Engineer: The target is 2-C-methyl-D-erythritol 2,4-cyclodiphosphate synthase from the Terrabacteria group: MIRIGQSTDIHQLVIGRKCMLGGIEIPHEKGLLGHSDADVLLHVVGEAILGALGLGDLGDHFADTNSAYKDLNSATIVQYAVNLMKKKGYHIGNIDTIILCQAPKISPYKREIKDNIALLLEVSAEDVNIKATTGENLGFIGRGEGIMAQAAVLLVKNSI

The starting nanobody, numbered sequentially along its chain, is: EVQLAESGGGLVEPGGSLRLSCAASGRDVEIYLMGWGRQAPGKQRELVATILDSGFIHYVDSVKGRFTISRDNAKNTVYLQMNSLKPEDTAVYYCNALYIDSSNRLTSSWGQGTQVTVSS

In silico complex, binder last:
Amino acid sequence: MIRIGQSTDIHQLVIGRKCMLGGIEIPHEKGLLGHSDADVLLHVVGEAILGALGLGDLGDHFADTNSAYKDLNSATIVQYAVNLMKKKGYHIGNIDTIILCQAPKISPYKREIKDNIALLLEVSAEDVNIKATTGENLGFIGRGEGIMAQAAVLLVKNSI
Amino acid sequence: EVQLAESGGGLVEPGGSLRLSCAASGRDVEIYLMGWGRQAPGKQRELVATILDSGFIHYVDSVKGRFTISRDNAKNTVYLQMNSLKPEDTAVYYCNALYIDSSNRLTSSWGQGTQVTVSS
């Protein structure tokens, strides 16, 4: 038995915030707007797992209007999804991701991002893929107004 | 619904230590996350430390290295060891638990709070 999940999300880039992607700080004049680390890549990773389990989206689990949960760290969100996956009797087959970002450049950090996500997901780095593309100077991505991330995950039922 | 009972607050001098405890009771539900939030006078409540049932821990930067969260799953109890306390740590500390209710929804409970005052 296999299941697929996916997620797409956008976070605004603003001055005065750290740029956290995949749990890795990337030096840049702007960072992602949110209540905690606002790591859009980790959010789509966690949400893709919830989707593959049929458990809805992050809003169903962590309503952002509740101040108690809006400060939840993004790695904790991923670990929560992983724990639910294990309790449902699934493991990750692989995960593929895309970061749409005009600046900062992502390529120098892909290895660290890949390794950190693999650590959080408790999988081999071979099972995690990080892709990055620019906005080609077009739209809100190209103007540096935000970063978009996408994730797609394959879950595999554990053996009986 | 999960009910939470905090203890261990008090008055302490700067540099001192306190250990908070929180016992969870109620219906037989699985608690995925426990944590501590705090609310200083005139400020919003903030989560400062969380621990998953798996043992995964997160601290906010302002307490990292000074506070240690731990959990006894058998007793459904979470602890917060607070060392090197500063006046800015003065707040009501609330215990938090997240669990999935009978409707398969993530539901939270907060305790009544325990006062921590750090003053010279």

Analyst: All structures and binding outcomes here are computed predictions, not experimental measurements.

Engineer: The first step changes the binder's tyrosine 32 to proline in CDR1, with leucine 98 to isoleucine and serine 108 to aspartate in CDR3. What happens?

Analyst: Predicted binding is improved, making this the parent. Pro32 keeps target Tyr80 and Leu84 but loses Lys87. Ile98 extends from target Tyr69 to Ala68, Leu72 and Tyr80, while Asp108 trades a hydrogen bond with Tyr69 for one with Ala68's backbone. Broader hydrophobic packing may help, though no mutation is isolated.

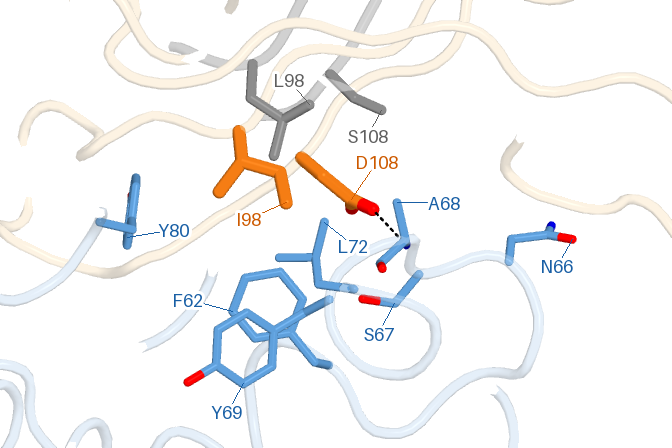
Leucine 98 to isoleucine and serine 108 to aspartate near target Tyr69 and Tyr80, with old side chains gray, new ones orange and target residues blue. The close-ups each come from a single predicted structure, whose polar contacts are dashed; the text follows the consensus of the predictions, so the two can differ.

Engineer: What about serine 54 to asparagine in CDR2, isoleucine 98 to tyrosine and asparagine 104 to phenylalanine in CDR3?

Analyst: That underperforms badly in silico. Asn54 adds a hydrogen bond to target Gln79, and Phe104 swaps one to Gly54's backbone for packing against Leu55. Tyr98 bonds to target Asn66 but loses Ala68, Leu72 and Tyr80, so it may be too bulky there.

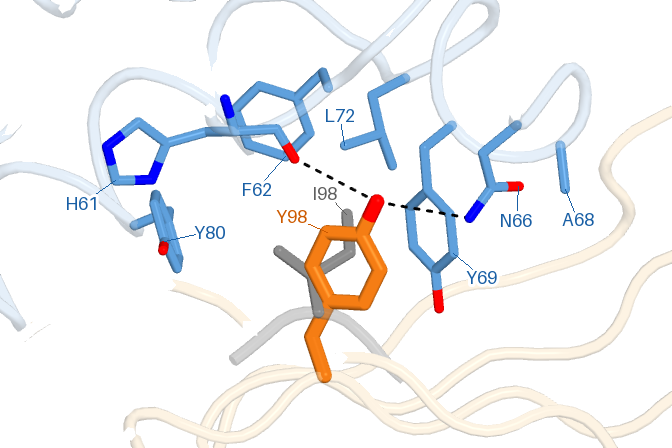
Isoleucine 98 to tyrosine near target Asn66, Tyr69 and Tyr80.

Engineer: And phenylalanine 56 to isoleucine and histidine 58 to leucine in CDR2, plus leucine 106 to glutamate in CDR3?

Analyst: Predicted binding is sharply reduced, with no reliable placement. In the parent, Phe56 covers target Ala75, Thr76 and Gln79, and His58 meets Asn73. Leu106 lies against target Leu55, Leu58, Phe62 and Tyr80, where burying a charge could be costly.

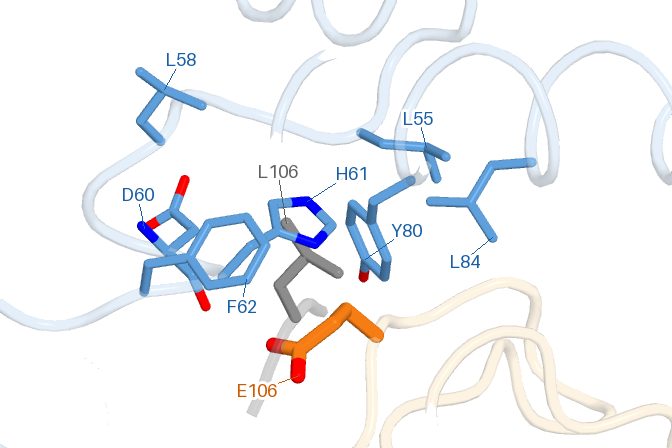
Leucine 106 to glutamate near target Leu55, Phe62 and Tyr80.

Engineer: Suppose we take isoleucine 98 to leucine and aspartate 108 to leucine?

Analyst: The pair underperforms the parent in silico. Leu98 rests on target Phe62 and Tyr80. Leu108 only grazes the target and cannot make aspartate's hydrogen bond to Ala68's backbone, a plausible cause.

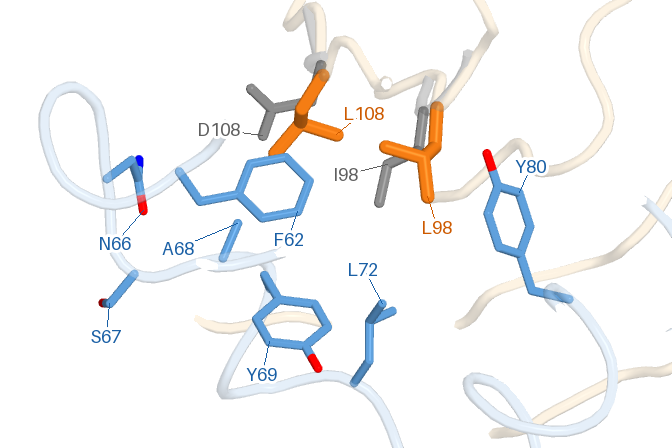
Isoleucine 98 to leucine and aspartate 108 to leucine near target Phe62 and Ala68.

Engineer: How about leucine 33 to arginine in CDR1, with tyrosine 99 to glutamine and aspartate 108 to threonine in CDR3?

Analyst: Predicted binding falls steeply, and the complex is uncertain. The parent's Leu33 sits against target Leu72 and Tyr80, probably poor surroundings for a charge. Tyr99 hardly reaches the target, but replacing Asp108 could also matter.

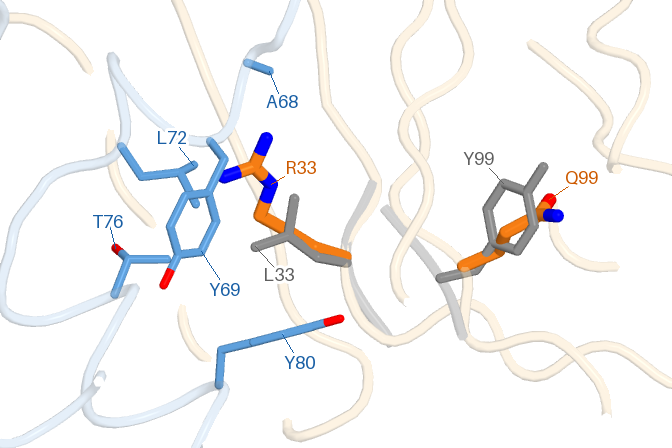
Leucine 33 to arginine and tyrosine 99 to glutamine, overlaid on the parent's pose near target Leu72 and Tyr80.

Engineer: What of threonine 50 to asparagine in CDR2, asparagine 104 to proline and leucine 106 to valine?

Analyst: Predicted binding is essentially unchanged, so the parent stays. Position 50 remains marginal, Pro104 trades the hydrogen bond to target Gly54 for contact with Leu55, and Val106 packs only against His61. New contacts from the binder's framework Arg45 may offset the lost packing.

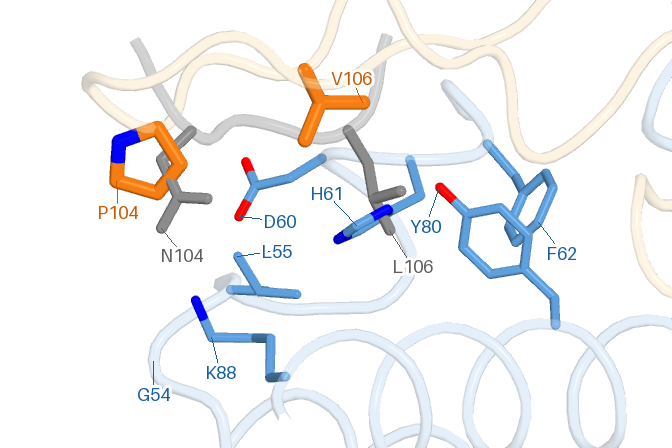
Leucine 106 to valine and asparagine 104 to proline near target Leu55 and His61.

Engineer: Within CDR2, what about aspartate 53 to glutamate, phenylalanine 56 to arginine and histidine 58 to asparagine?

Analyst: In silico, this underperforms severely and finds no dependable pose. Glutamate keeps the charge that pairs with target Lys87 but lengthens its reach. Arginine removes the ring lying on the target's Ala75–Gln79 helix. Either could contribute, as could losing His58.

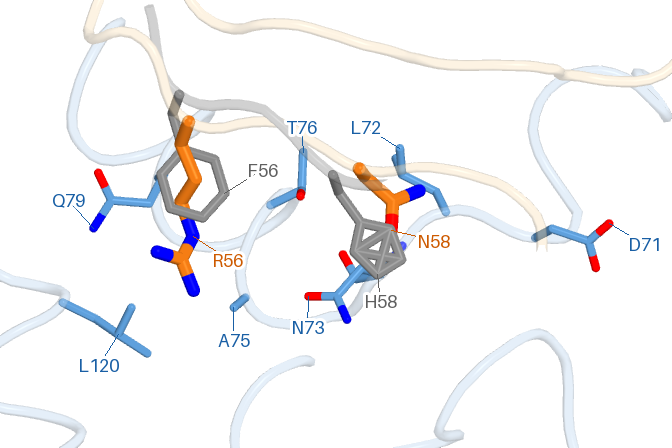
Phenylalanine 56 to arginine and histidine 58 to asparagine near target Asn73, Thr76 and Gln79.

Engineer: And leucine 52 to asparagine in CDR2, with arginine 105 to asparagine in CDR3?

Analyst: Predicted binding is greatly reduced, with no trustworthy pose. The parent's Leu52 contacts target Gln79 and Tyr80, and Arg105 contacts His61. Asparagine offers less nonpolar surface at both sites, which may explain it.

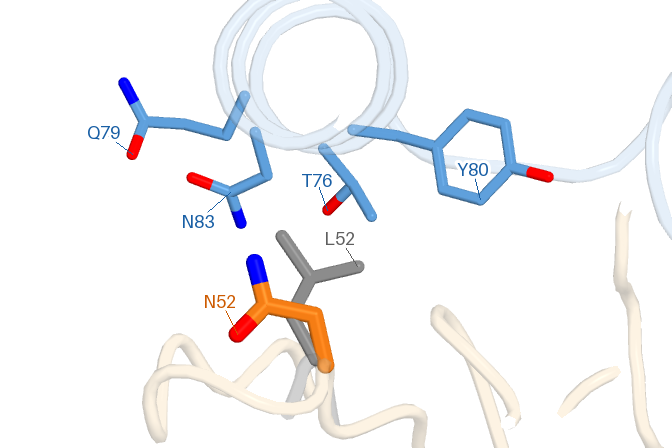
Leucine 52 to asparagine, overlaid on the parent's pose near target Gln79 and Tyr80.

Engineer: What happens with proline 32 to phenylalanine, leucine 52 to tyrosine and, in CDR3, threonine 107 to serine?

Analyst: The variant heavily underperforms in silico and docks differently. Phe32 leaves target Leu84 for Thr76 and Gln79, while Tyr52 leaves Tyr80 and hydrogen-bonds to Thr76. Ser107 makes no lasting contact. The added rings may not fit together in the parent's arrangement.

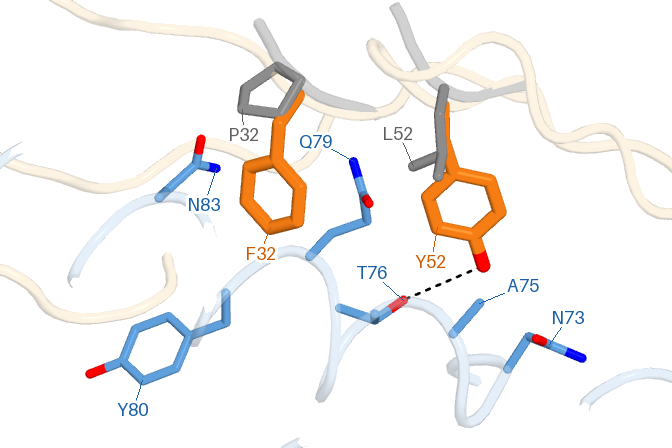
Leucine 52 to tyrosine and proline 32 to phenylalanine near target Thr76 and Tyr80, with the parent overlaid on the new pose.

Engineer: What about leucine 33 to proline and phenylalanine 56 to serine?

Analyst: Predicted binding drops drastically, and the binder cannot be placed with confidence. Proline could distort the backbone beside target Leu72 and Tyr80, and serine offers little to cover the helix around Thr76.

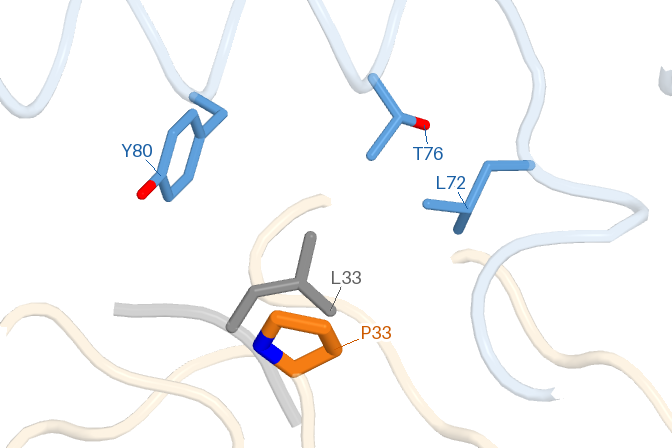
Leucine 33 to proline near target Leu72, Thr76 and Tyr80.

Engineer: And serine 54 to asparagine paired with isoleucine 98 to leucine?

Analyst: This outperforms the parent in silico and replaces it. Leu98 packs against target Phe62 and Tyr80, and its backbone hydrogen-bonds to Tyr80. Asn54 loses serine's bond to target Asn83, but the binder's Asp53 picks one up. Since Leu98 also appeared in step four, that loss may have come from Leu108.

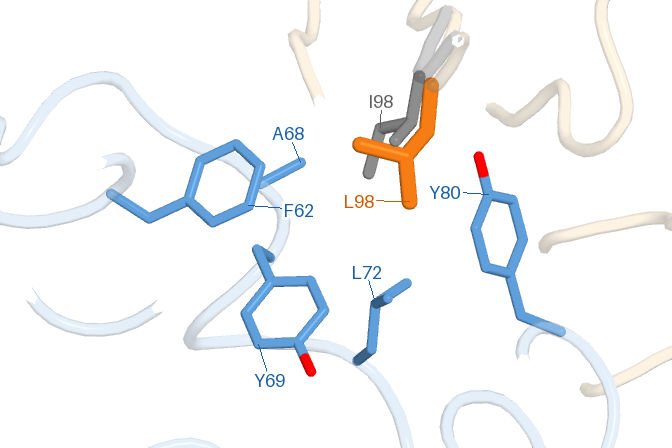
Isoleucine 98 to leucine near target Phe62 and Tyr80.

Engineer: How does phenylalanine 56 to tyrosine fare with isoleucine 100 to phenylalanine in CDR3?

Analyst: Predicted binding is much reduced. Tyr56 covers the same target residues as phenylalanine. Phe100 keeps target Leu84 but loses Leu55, and Leu98's bond to target Tyr80 disappears. These contacts don't explain so large a drop.

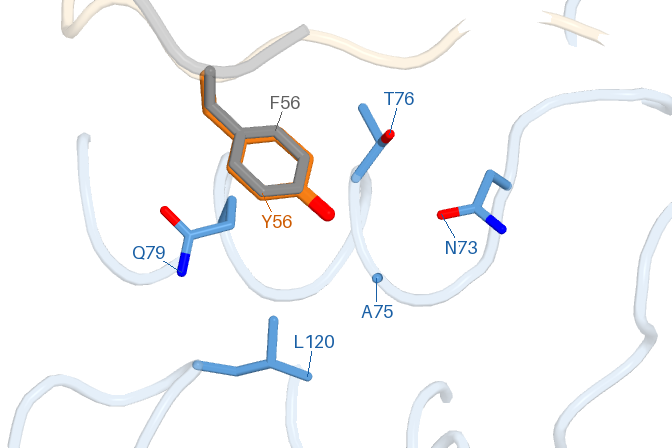
Phenylalanine 56 to tyrosine near target Ala75, Thr76 and Gln79.

Engineer: And isoleucine 100 to phenylalanine with leucine 106 to valine?

Analyst: Predicted binding is improved, giving a new parent with a shifted pose. Phe100 spans target His61 and Leu84, Val106 withdraws from Leu58, Phe62 and Tyr80 to His61, and Asn54 bonds to target Gln79. The smaller valine may make room for the ring. The previous loss could therefore reflect Tyr56, or Phe100 crowding Leu106.

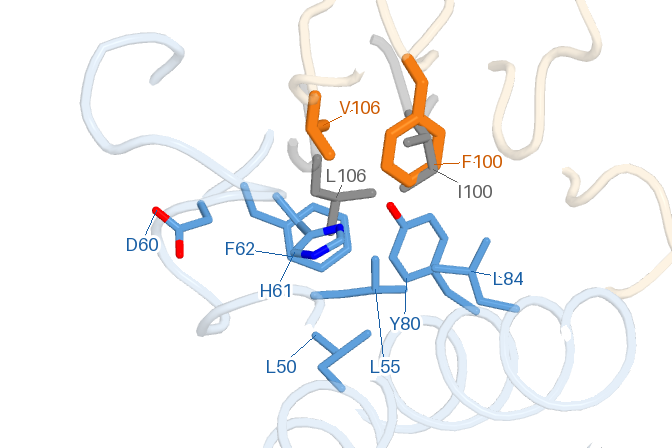
Leucine 106 to valine and isoleucine 100 to phenylalanine near target His61 and Leu84.

Engineer: What about leucine 33 to phenylalanine, histidine 58 to aspartate and valine 106 to leucine?

Analyst: The combination underperforms in silico. Phe33 gains target Phe62 and Tyr80 but loses Tyr69, Asp58 hydrogen-bonds to target Asn73 and Thr76, and Leu106 still meets His61. Binder Pro32, Leu52 and Asn54 each lose a contact, perhaps outweighing those gains.

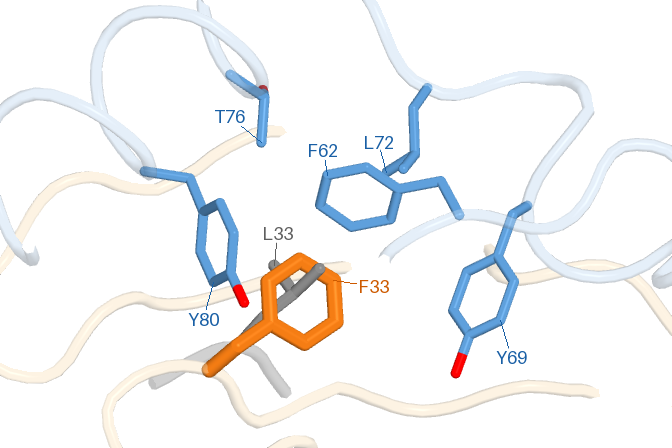
Leucine 33 to phenylalanine near target Phe62, Leu72 and Tyr80.

Engineer: And histidine 58 to serine with valine 106 to histidine?

Analyst: Predicted binding is strongly reduced. His106 adds a hydrogen bond to target His61, but Ser58 only brushes Asn73, and binder Leu33 loses target Tyr69 and Leu72. The new bond apparently cannot compensate.

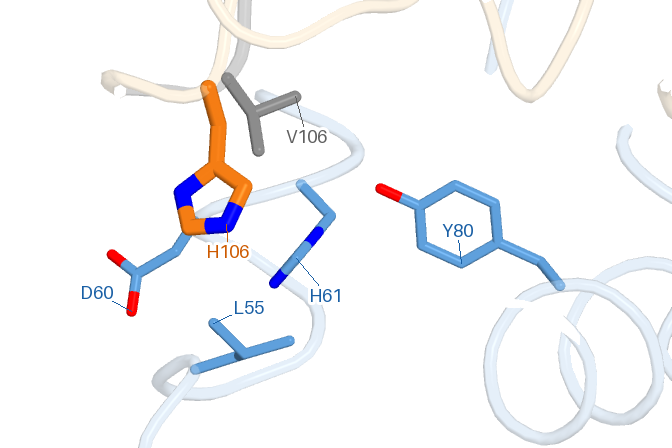
Valine 106 to histidine near target Asp60 and His61.

Engineer: Which design comes out best?

Analyst: The one from step thirteen, which carries Pro32, Asn54, Phe100, Val106 and Asp108. It far outperforms the start in silico, with a confidently modelled interface: EVQLAESGGGLVEPGGSLRLSCAASGRDVEIPLMGWGRQAPGKQRELVATILDNGFIHYVDSVKGRFTISRDNAKNTVYLQMNSLKPEDTAVYYCNALYFDSSNRVTDSWGQGTQVTVSS

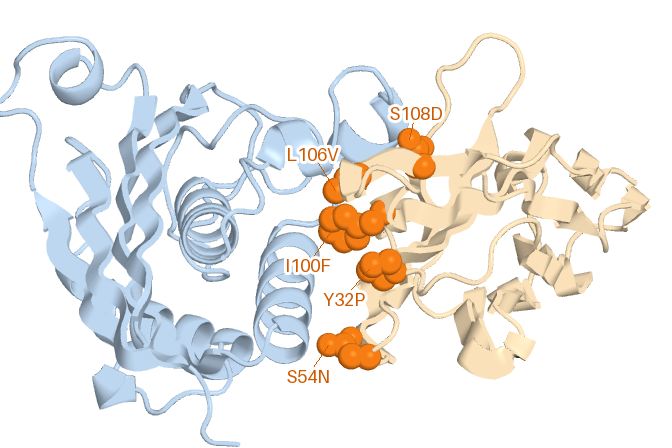
The whole final complex, with the target pale blue, the binder pale orange and side chains that differ from the start as orange spheres.

Engineer: What does this target want from a binder?

Analyst: The predictions favor a hydrophobic core: binder Pro32, Leu33, Leu52 and Leu98 against target Phe62, Tyr69, Leu72 and Tyr80. Phe56 covers the target's Ala75–Gln79 helix, with His58 beside Asn73. Phe100, paired with a small Val106, reaches target His61 and Leu84.

At the rim they favor polar partners: binder Glu30 and Asp53 form salt bridges with target Lys87, while Asp53, Asn54, Asn96 and Asp108 hydrogen-bond to Asn83, Gln79, Tyr69 and Asn66, respectively.

They disfavor replacing Phe56, His58 or Asp108, putting charges at binder positions 33 or 106, adding aromatic bulk to the core, and trading packing for hydrogen bonds. Every step combines mutations, so these preferences remain inferences.